Side-chain changes in a minibinder for a Vitreoscilla ArsR/SmtB family transcription factor

A lone tryptophan marks one end of the binding site on the target, an ArsR/SmtB family transcription factor from Vitreoscilla. All structures and binding outcomes described here are computed predictions rather than measurements.

Target sequence: MNSNQLMWQQSENVAQIYKLLSNPHRLMILCVLLEHQELCVGQLNRYIDLNASPLSQHLKILRDEGLVSPRKQGQTVFYHVSDPMISQLITFSKQLYCTDATV

Starting binder sequence: SIMEQMLELLEQLERMITDPELRRRQERVVERYRRAMEIVREAQRRPEGNGEARRAAREALAQMFEEMAEGIEIAQEHAARQ

Backbone model:
């Protein structure tokens, strides 16, 4: 295995992560989850100006790619950020997203 | 800073590209990234800015991530042509 082939494999995964982050709603979701540790869809909707269905679809996209993880408590599903690279990428911009209740 | 590390990656990818068409595209990616990065940095220097400036900075951050994705994809296309 040569290092160029390994680098390109790692680059493809990283490109997909950047594509996910290029959506402002998904950025806001991740920022709010990092700020509040864990939220369900209803709580998250206080911060995200989307209807519940599109919001749930963004959460599904983030979950399917491993960026957030669910935790069930009764009939409610709570989400948290579960990728340490996302924490690093978003932390430098929290003030832009997390100091305004309406984004 | 992480924004500078991301820019360094894009610049490294640009230097690896020898195909003229892909090189020109990558140069535009790097330029757009730098412009967006400065918008975000300016907003970080003025944390009590107005809502429009803050919204512009959020869009610039999203643009930075879009340029990262595009820059990596251009490099992948270059490698596939080799």
């Amino acid at each position: 295995m040569n290092s160029n082939q390994l680098m390109w494999q790692q680059s493809e995964n990283v490109a997909q992560i950047y594509k996910l982050l290029s959506n402002p709603h998904r950025l806001m979701i991740l920022c709010v989850l990092l700020e509040h540790q864990e939220l369900c869809v209803g709580q998250l909707n206080r911060y995200i100006d989307l209807n519940a269905s599109p919001l749930s679809q963004h959460l599904k996209i983030l979950r399917d790619e491993g960026l957030v993880s669910p935790r069930k408590q009764g009939q409610t599903v709570f989400y948290h950020v579960s990728d340490p690279m996302i924490s690093q990428l978003i932390t430098f911009s929290k003030q832009l997203y997390c100091t305004d209740a309406t984004v | 800073s992480i924004m500078e590390q991301m820019l360094e990656l894009l610049e490294q990818l640009e230097r690896m590209i020898t195909d003229p068409e892909l090189r020109r595209r990558q140069e535009r990616v790097v330029e757009r990234y730098r412009r967006a990065m400065e918008i975000v940095r300016e907003a970080q220097r003025r944390p009590e800015g107005n809502g429009e400036a803050r919204r512009a900075a959020r869009e610039a951050l999203a643009q930075m991530f879009e340029e990262m994705a595009e820059g990596i994809e251009i490099a992948q296309e270059h490698a596939a042509r080799q």

The 82-residue binder has three helices. Helix 3 supplies most of the interface, running from target L96 and Y97 past Y18 to W8. Each step changes the working design, meaning the best binder so far, and is judged against it.

The first step is Q76T, in helix 3, where the glutamine rests against target E12. In the prediction, the variant looks like neither a better nor a worse binder than the working design, and it is not kept. The shorter threonine only grazes E12, which suggests that this contact contributes little.

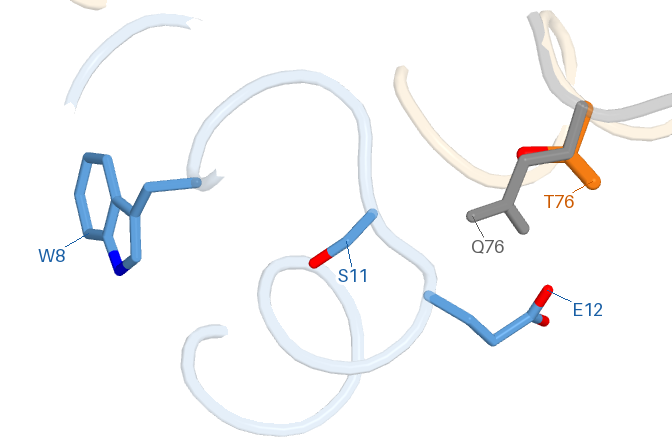
Q76T near target W8, S11 and E12, with the old side chain gray, the new one orange and target residues blue. Dashes in these pictures mark polar contacts in a single prediction; some don't hold up in repeat predictions, and the text doesn't count them.

A69E replaces a helix 3 alanine that lies against target Y18 and K19. Per the model, the change probably lowers affinity sharply, and it is dropped. The binder can no longer be placed reliably. Although glutamate could in principle pair with K19, there may be too little room for it.

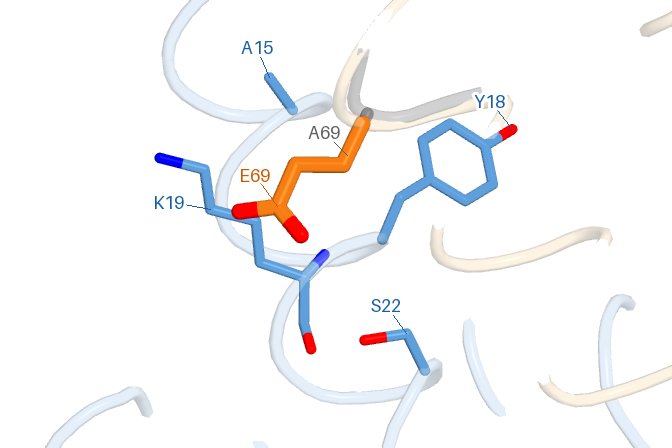
A69E laid onto the working design's pose, beside target A15, Y18, K19 and S22.

R54E reverses the charge of a helix 3 arginine that touches target L96. Predicted binding goes far down, so the arginine stays. No dependable complex emerges, but repulsion from nearby target D100 is one possible cause.

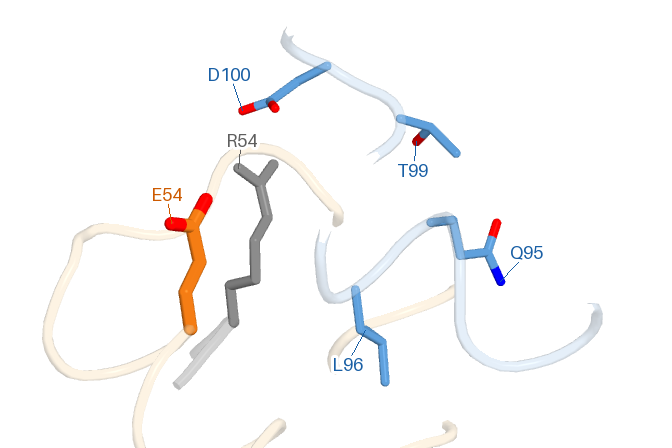
R54E with target Q95, L96, T99 and D100.

F65L alters the middle of helix 3, where the phenylalanine sits among target Y18, L21, S22 and L27. The sequence containing it is predicted to bind much more loosely and is set aside. Its position on the target is uncertain. Leucine is also hydrophobic, but probably cannot fill the space that the ring occupies.

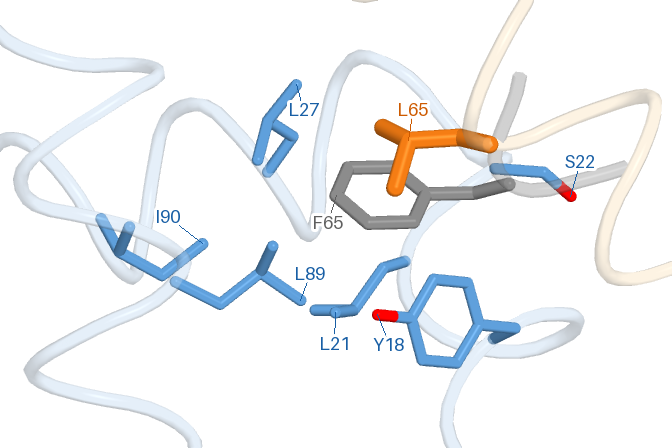
F65L among target Y18, L21, S22, L27, L89 and I90.

E73K puts a positive charge in place of a helix 3 glutamate that forms a salt bridge with target K19. The model expects binding to fall, and the glutamate is retained. The lysine finds no stable partner, while binder E66 pairs with target K19 and hydrogen bonds to target S22. These substitutes apparently do not make up for the original pairing.

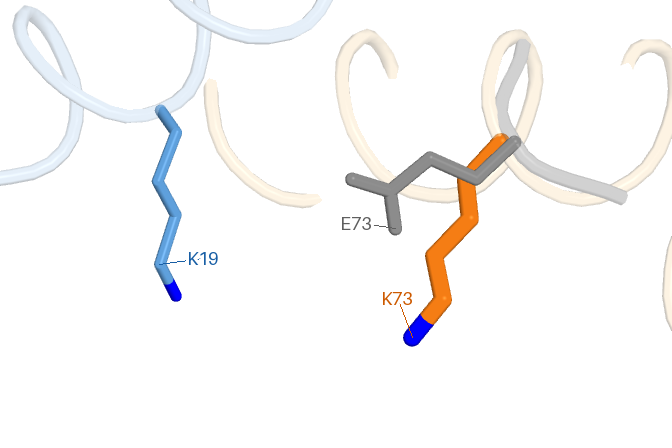
E73K and target K19.

R58D removes a helix 3 arginine that lies against target L96 and Y97, hydrogen bonds to the L96 backbone and forms a salt bridge with target D100. Its own backbone also hydrogen bonds to Y97. The modelled variant looks like a far worse binder and is discarded. It has no reliable placement, plausibly because a short, charged aspartate is ill suited to these hydrophobic neighbors and is repelled by D100.

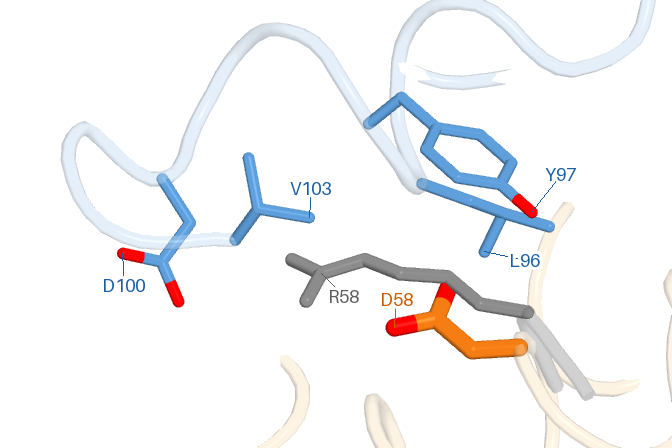
R58D laid onto the working design's pose, near target L96, Y97, D100 and V103.

F65Y adds a hydroxyl to the ring that contacts target Y18, L21, S22 and L27. According to the model, this probably leaves affinity about the same, and phenylalanine stays. Tyrosine keeps those contacts and hydrogen bonds to the backbone of target L89. The gain may be offset elsewhere, since binder L13 and I72 leave target W8 and S11, respectively, and binder Q44 loses its hydrogen bond to target F92.

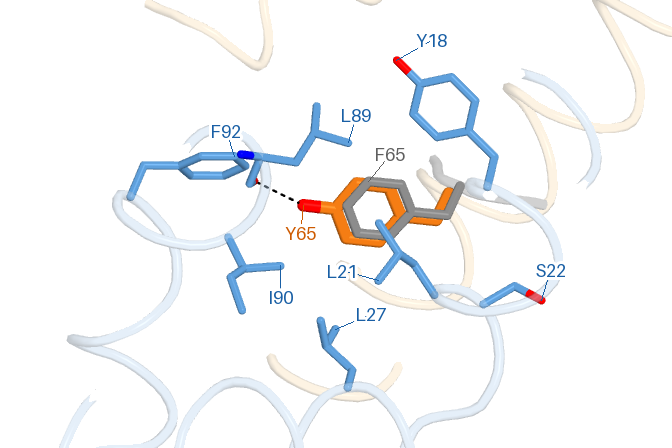
F65Y with target Y18, L21, S22, L27 and L89.

R58L exchanges the arginine that engages target L96, Y97 and D100 for an uncharged side chain. Predicted binding goes up, and the change enters the working design. Leucine gives up the polar bonds but settles against target P24, L27 and Y97, a hydrophobic patch whose burial is probably worth more. Elsewhere, binder Q44 now leans on target L96 and binder E66 hydrogen bonds to target S22, while binder A57, I72 and A75 lose some packing.

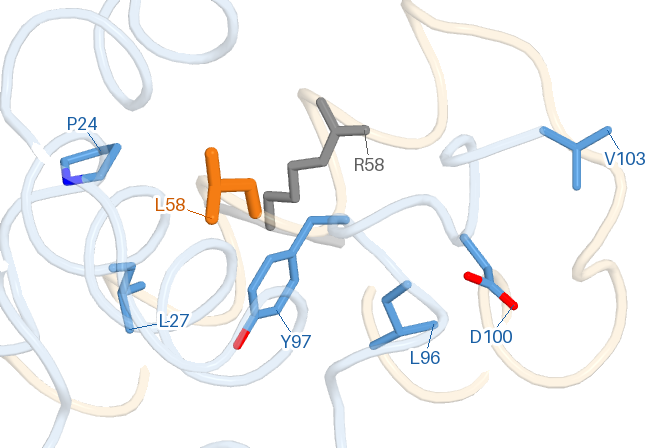
R58L with target P24, L27, L96, Y97 and D100.

The next step combines Q44Y, at the helix 2 glutamine touching target L96, with F65M, at the ring surrounded by target Y18, L21, S22, L27 and I90. This sequence is predicted to bind far more loosely, and neither change is kept. The complex is too uncertain to read. Loss of the ring would be consistent with F65L, but the new tyrosine may also contribute.

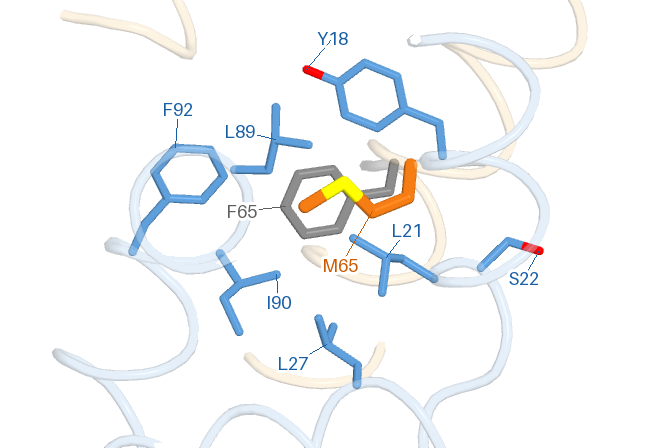
F65M among target Y18, L21, S22, L27 and I90.

R54F and L58A are made together. Binder R54 now only brushes target L96, Y97 and T99, whereas L58 rests on target P24, L27 and Y97. The model expects binding to fall steeply, and the pair is dropped. No trustworthy arrangement is found. Alanine would likely leave the hydrophobic patch uncovered, though its effect cannot be separated from that of R54F.

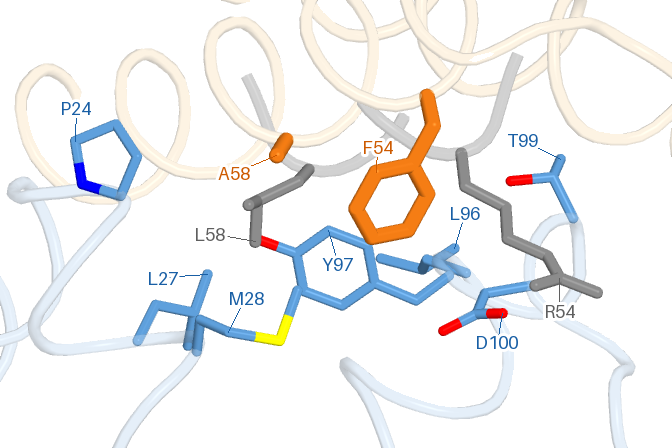
R54F and L58A with target P24, L27, L96, Y97 and T99.

P47R changes a proline in the loop between binder helices 2 and 3, which makes no lasting contact with the target. In the prediction, the variant looks like a better binder than the working design, and it is carried forward alongside R58L. The arginine makes no lasting contact either, so the contacts do not explain the gain.

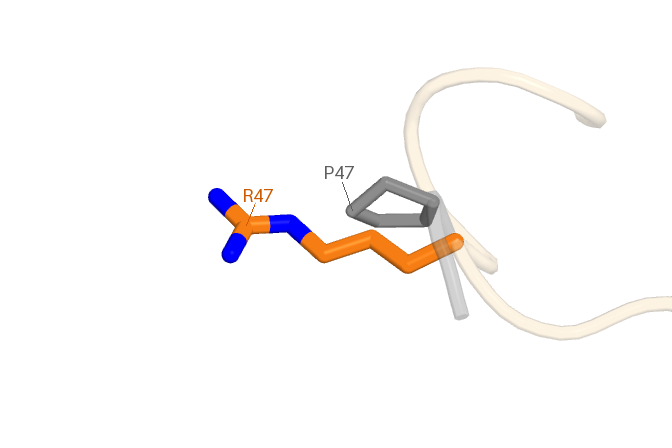
P47R, with no target residue close enough to be drawn.

Q44L and A62H change the glutamine against target L96 and a helix 3 alanine against target S22 and P24. Per the model, the pair probably lowers affinity greatly, and it is not adopted. The binder has no clear position on the target. Histidine may be too bulky for a place where helix 3 approaches closely, although Q44L is not tested alone.

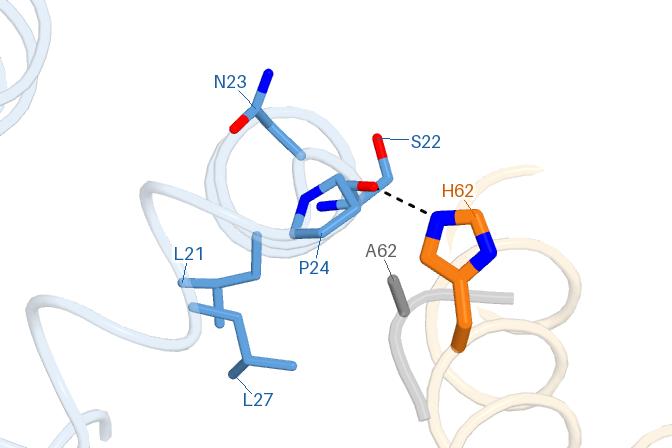
A62H beside target L21, S22, N23, P24 and L27.

A69V enlarges the alanine facing target Y18 and K19 without adding charge. Computed binding goes down, and alanine remains. Valine touches the same residues, but the salt bridge from binder E73 to target K19 disappears. Taken with A69E, this suggests that extra bulk here disturbs the fit around K19.

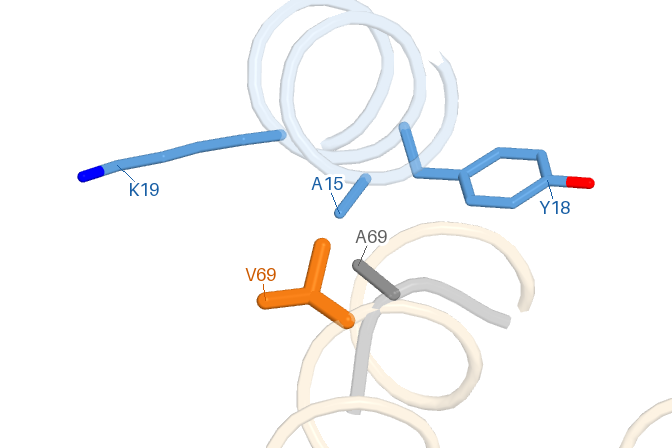
A69V with target A15, Y18 and K19.

L58S replaces the leucine on target P24, L27 and Y97, while A80T changes a residue near the end of helix 3 that has no regular target partner. The sequence containing both is predicted to bind much more loosely and is set aside. Serine reaches only Y97, through packing and a hydrogen bond from its backbone, and the threonine stays unengaged. Binder F65 gains contact with target F92, but binder Q44 leaves target L96. Uncovering P24 and L27 is a plausible cause, though the changes are not separated.

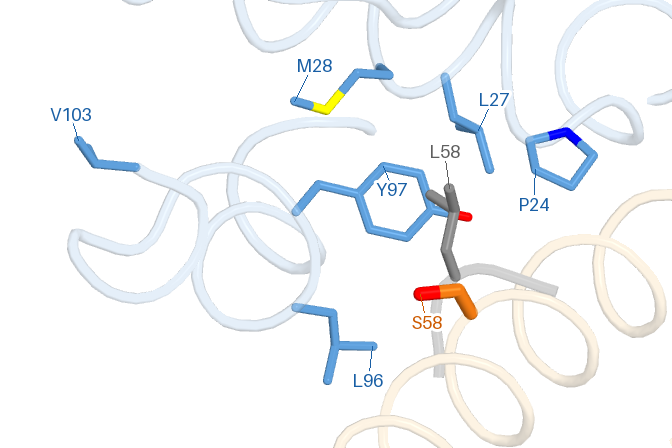
L58S with target P24, L27, M28, L96 and Y97.

I2M lies at the start of helix 1, where the isoleucine touches target F92. The model expects binding to hold, and the working design is unchanged. Methionine reaches target Q88 and L89 as well as F92, but the wider contact seems to add little, perhaps because a flexible side chain is costly to hold still.

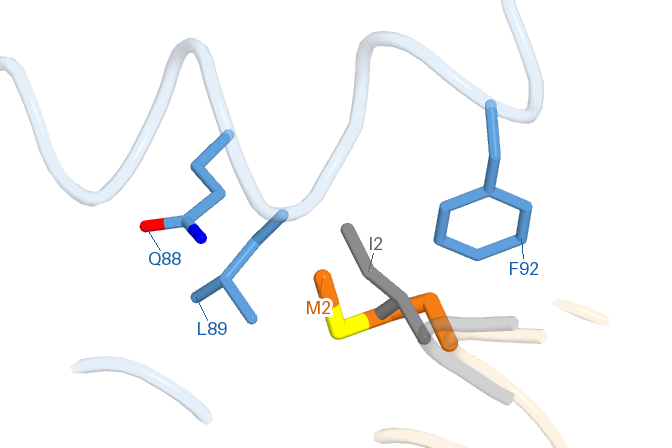
I2M with target Q88, L89 and F92.

L58I moves the branch point of the side chain lying on target P24, L27 and Y97. The modelled variant looks like neither a better nor a worse binder, so leucine stays. Isoleucine contacts target M28 and Y97, and binder R54 also meets Y97. The patch appears to accept a hydrophobic residue of this size in more than one arrangement.

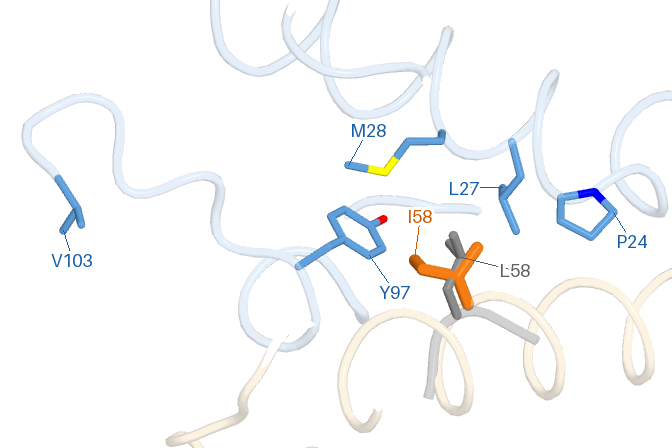
L58I with target P24, L27, M28 and Y97.

R54Y and M68A change the arginine that skims target L96, Y97 and T99 and a helix 3 methionine against target Y18. By the model's estimate, the pair probably lowers affinity by a large margin, and it is discarded. The tyrosine lies against target M28, L96 and Y97, the alanine still touches Y18, and binder M6 joins it there. These contacts do not readily explain the loss. Thinner coverage of Y18 or a poorly tolerated ring at binder position 54 could each play a part.

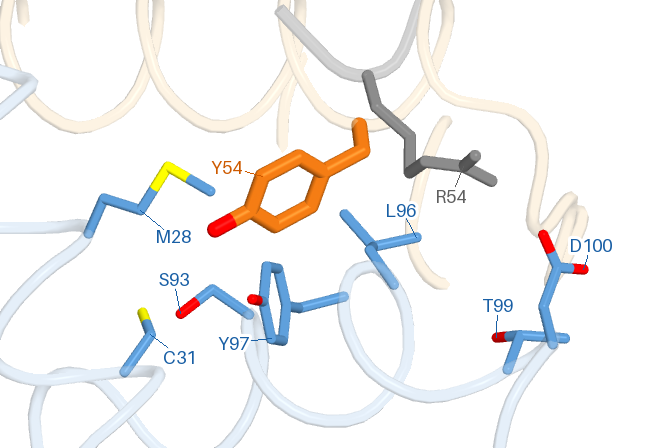
R54Y with target M28, L96, Y97, T99 and D100.

L61V and E66I both lie in helix 3, where the leucine contacts target L27, F92 and Y97 and the glutamate hydrogen bonds to target S22. The sequence containing them is predicted to bind more tightly and becomes the working design. Valine keeps L27 and Y97 but releases F92, and isoleucine rests against S22. Binder A43, R54 and F65 gain contact with target L96, Y97 and I90, respectively. The helices may seat more closely, but neither change can be credited alone.

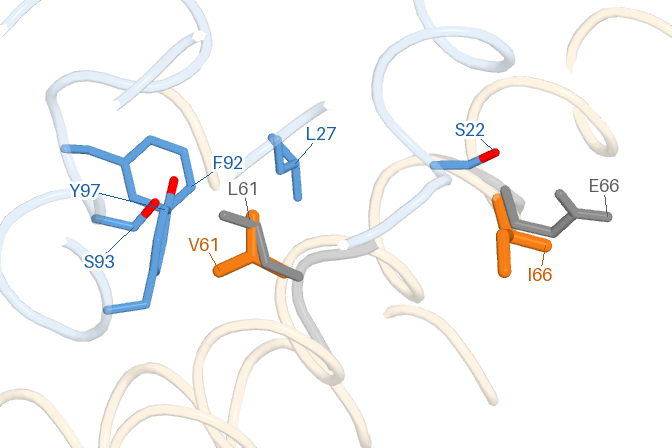
L61V and E66I with target S22, L27, F92, S93 and Y97.

The best design overall carries P47R, R58L, L61V and E66I. It is predicted to bind far better than the starting design, and its interface is modelled with confidence.

Final binder sequence: SIMEQMLELLEQLERMITDPELRRRQERVVERYRRAMEIVREAQRRREGNGEARRAALEAVAQMFIEMAEGIEIAQEHAARQ

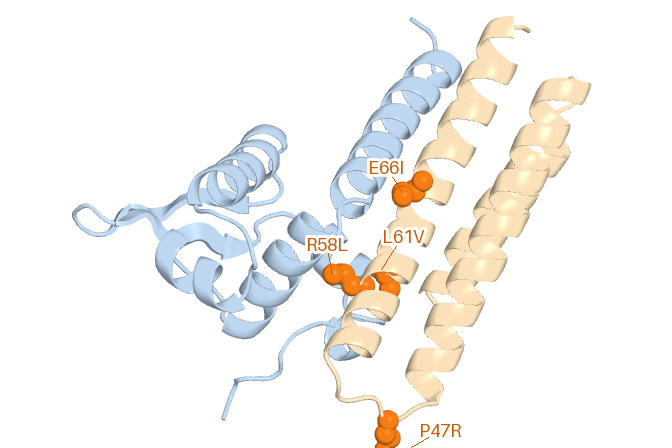
The final complex, with the target pale blue, the binder pale orange and side chains that differ from the start as orange spheres.

For this target, the predictions favor a long helix with a largely hydrophobic face. Binder position 65 calls for an aromatic ring, phenylalanine or tyrosine, against target Y18, L21 and S22. Position 58 does best with leucine or isoleucine on the patch formed by target P24, L27, M28 and Y97. Alanine is preferred at binder position 69, close to target Y18 and K19, and glutamate at position 73, where it pairs with K19. Valine at 61 and isoleucine at 66 are favored as a pair, and arginine at loop position 47 helps for reasons that remain unclear. Keeping binder A62 and M68 is prudent, although the evidence comes only from combined changes. Toward the edges, binder positions 2 and 76 tolerate the substitutions tried.

The predictions argue against acidic residues at binder positions 54 and 58, near target D100, and against lysine at 73, opposite target K19. They also disfavor added bulk at binder position 69, loss of the ring at 65 and, judging from combined changes, a side chain at 58 too small to cover its hydrophobic patch.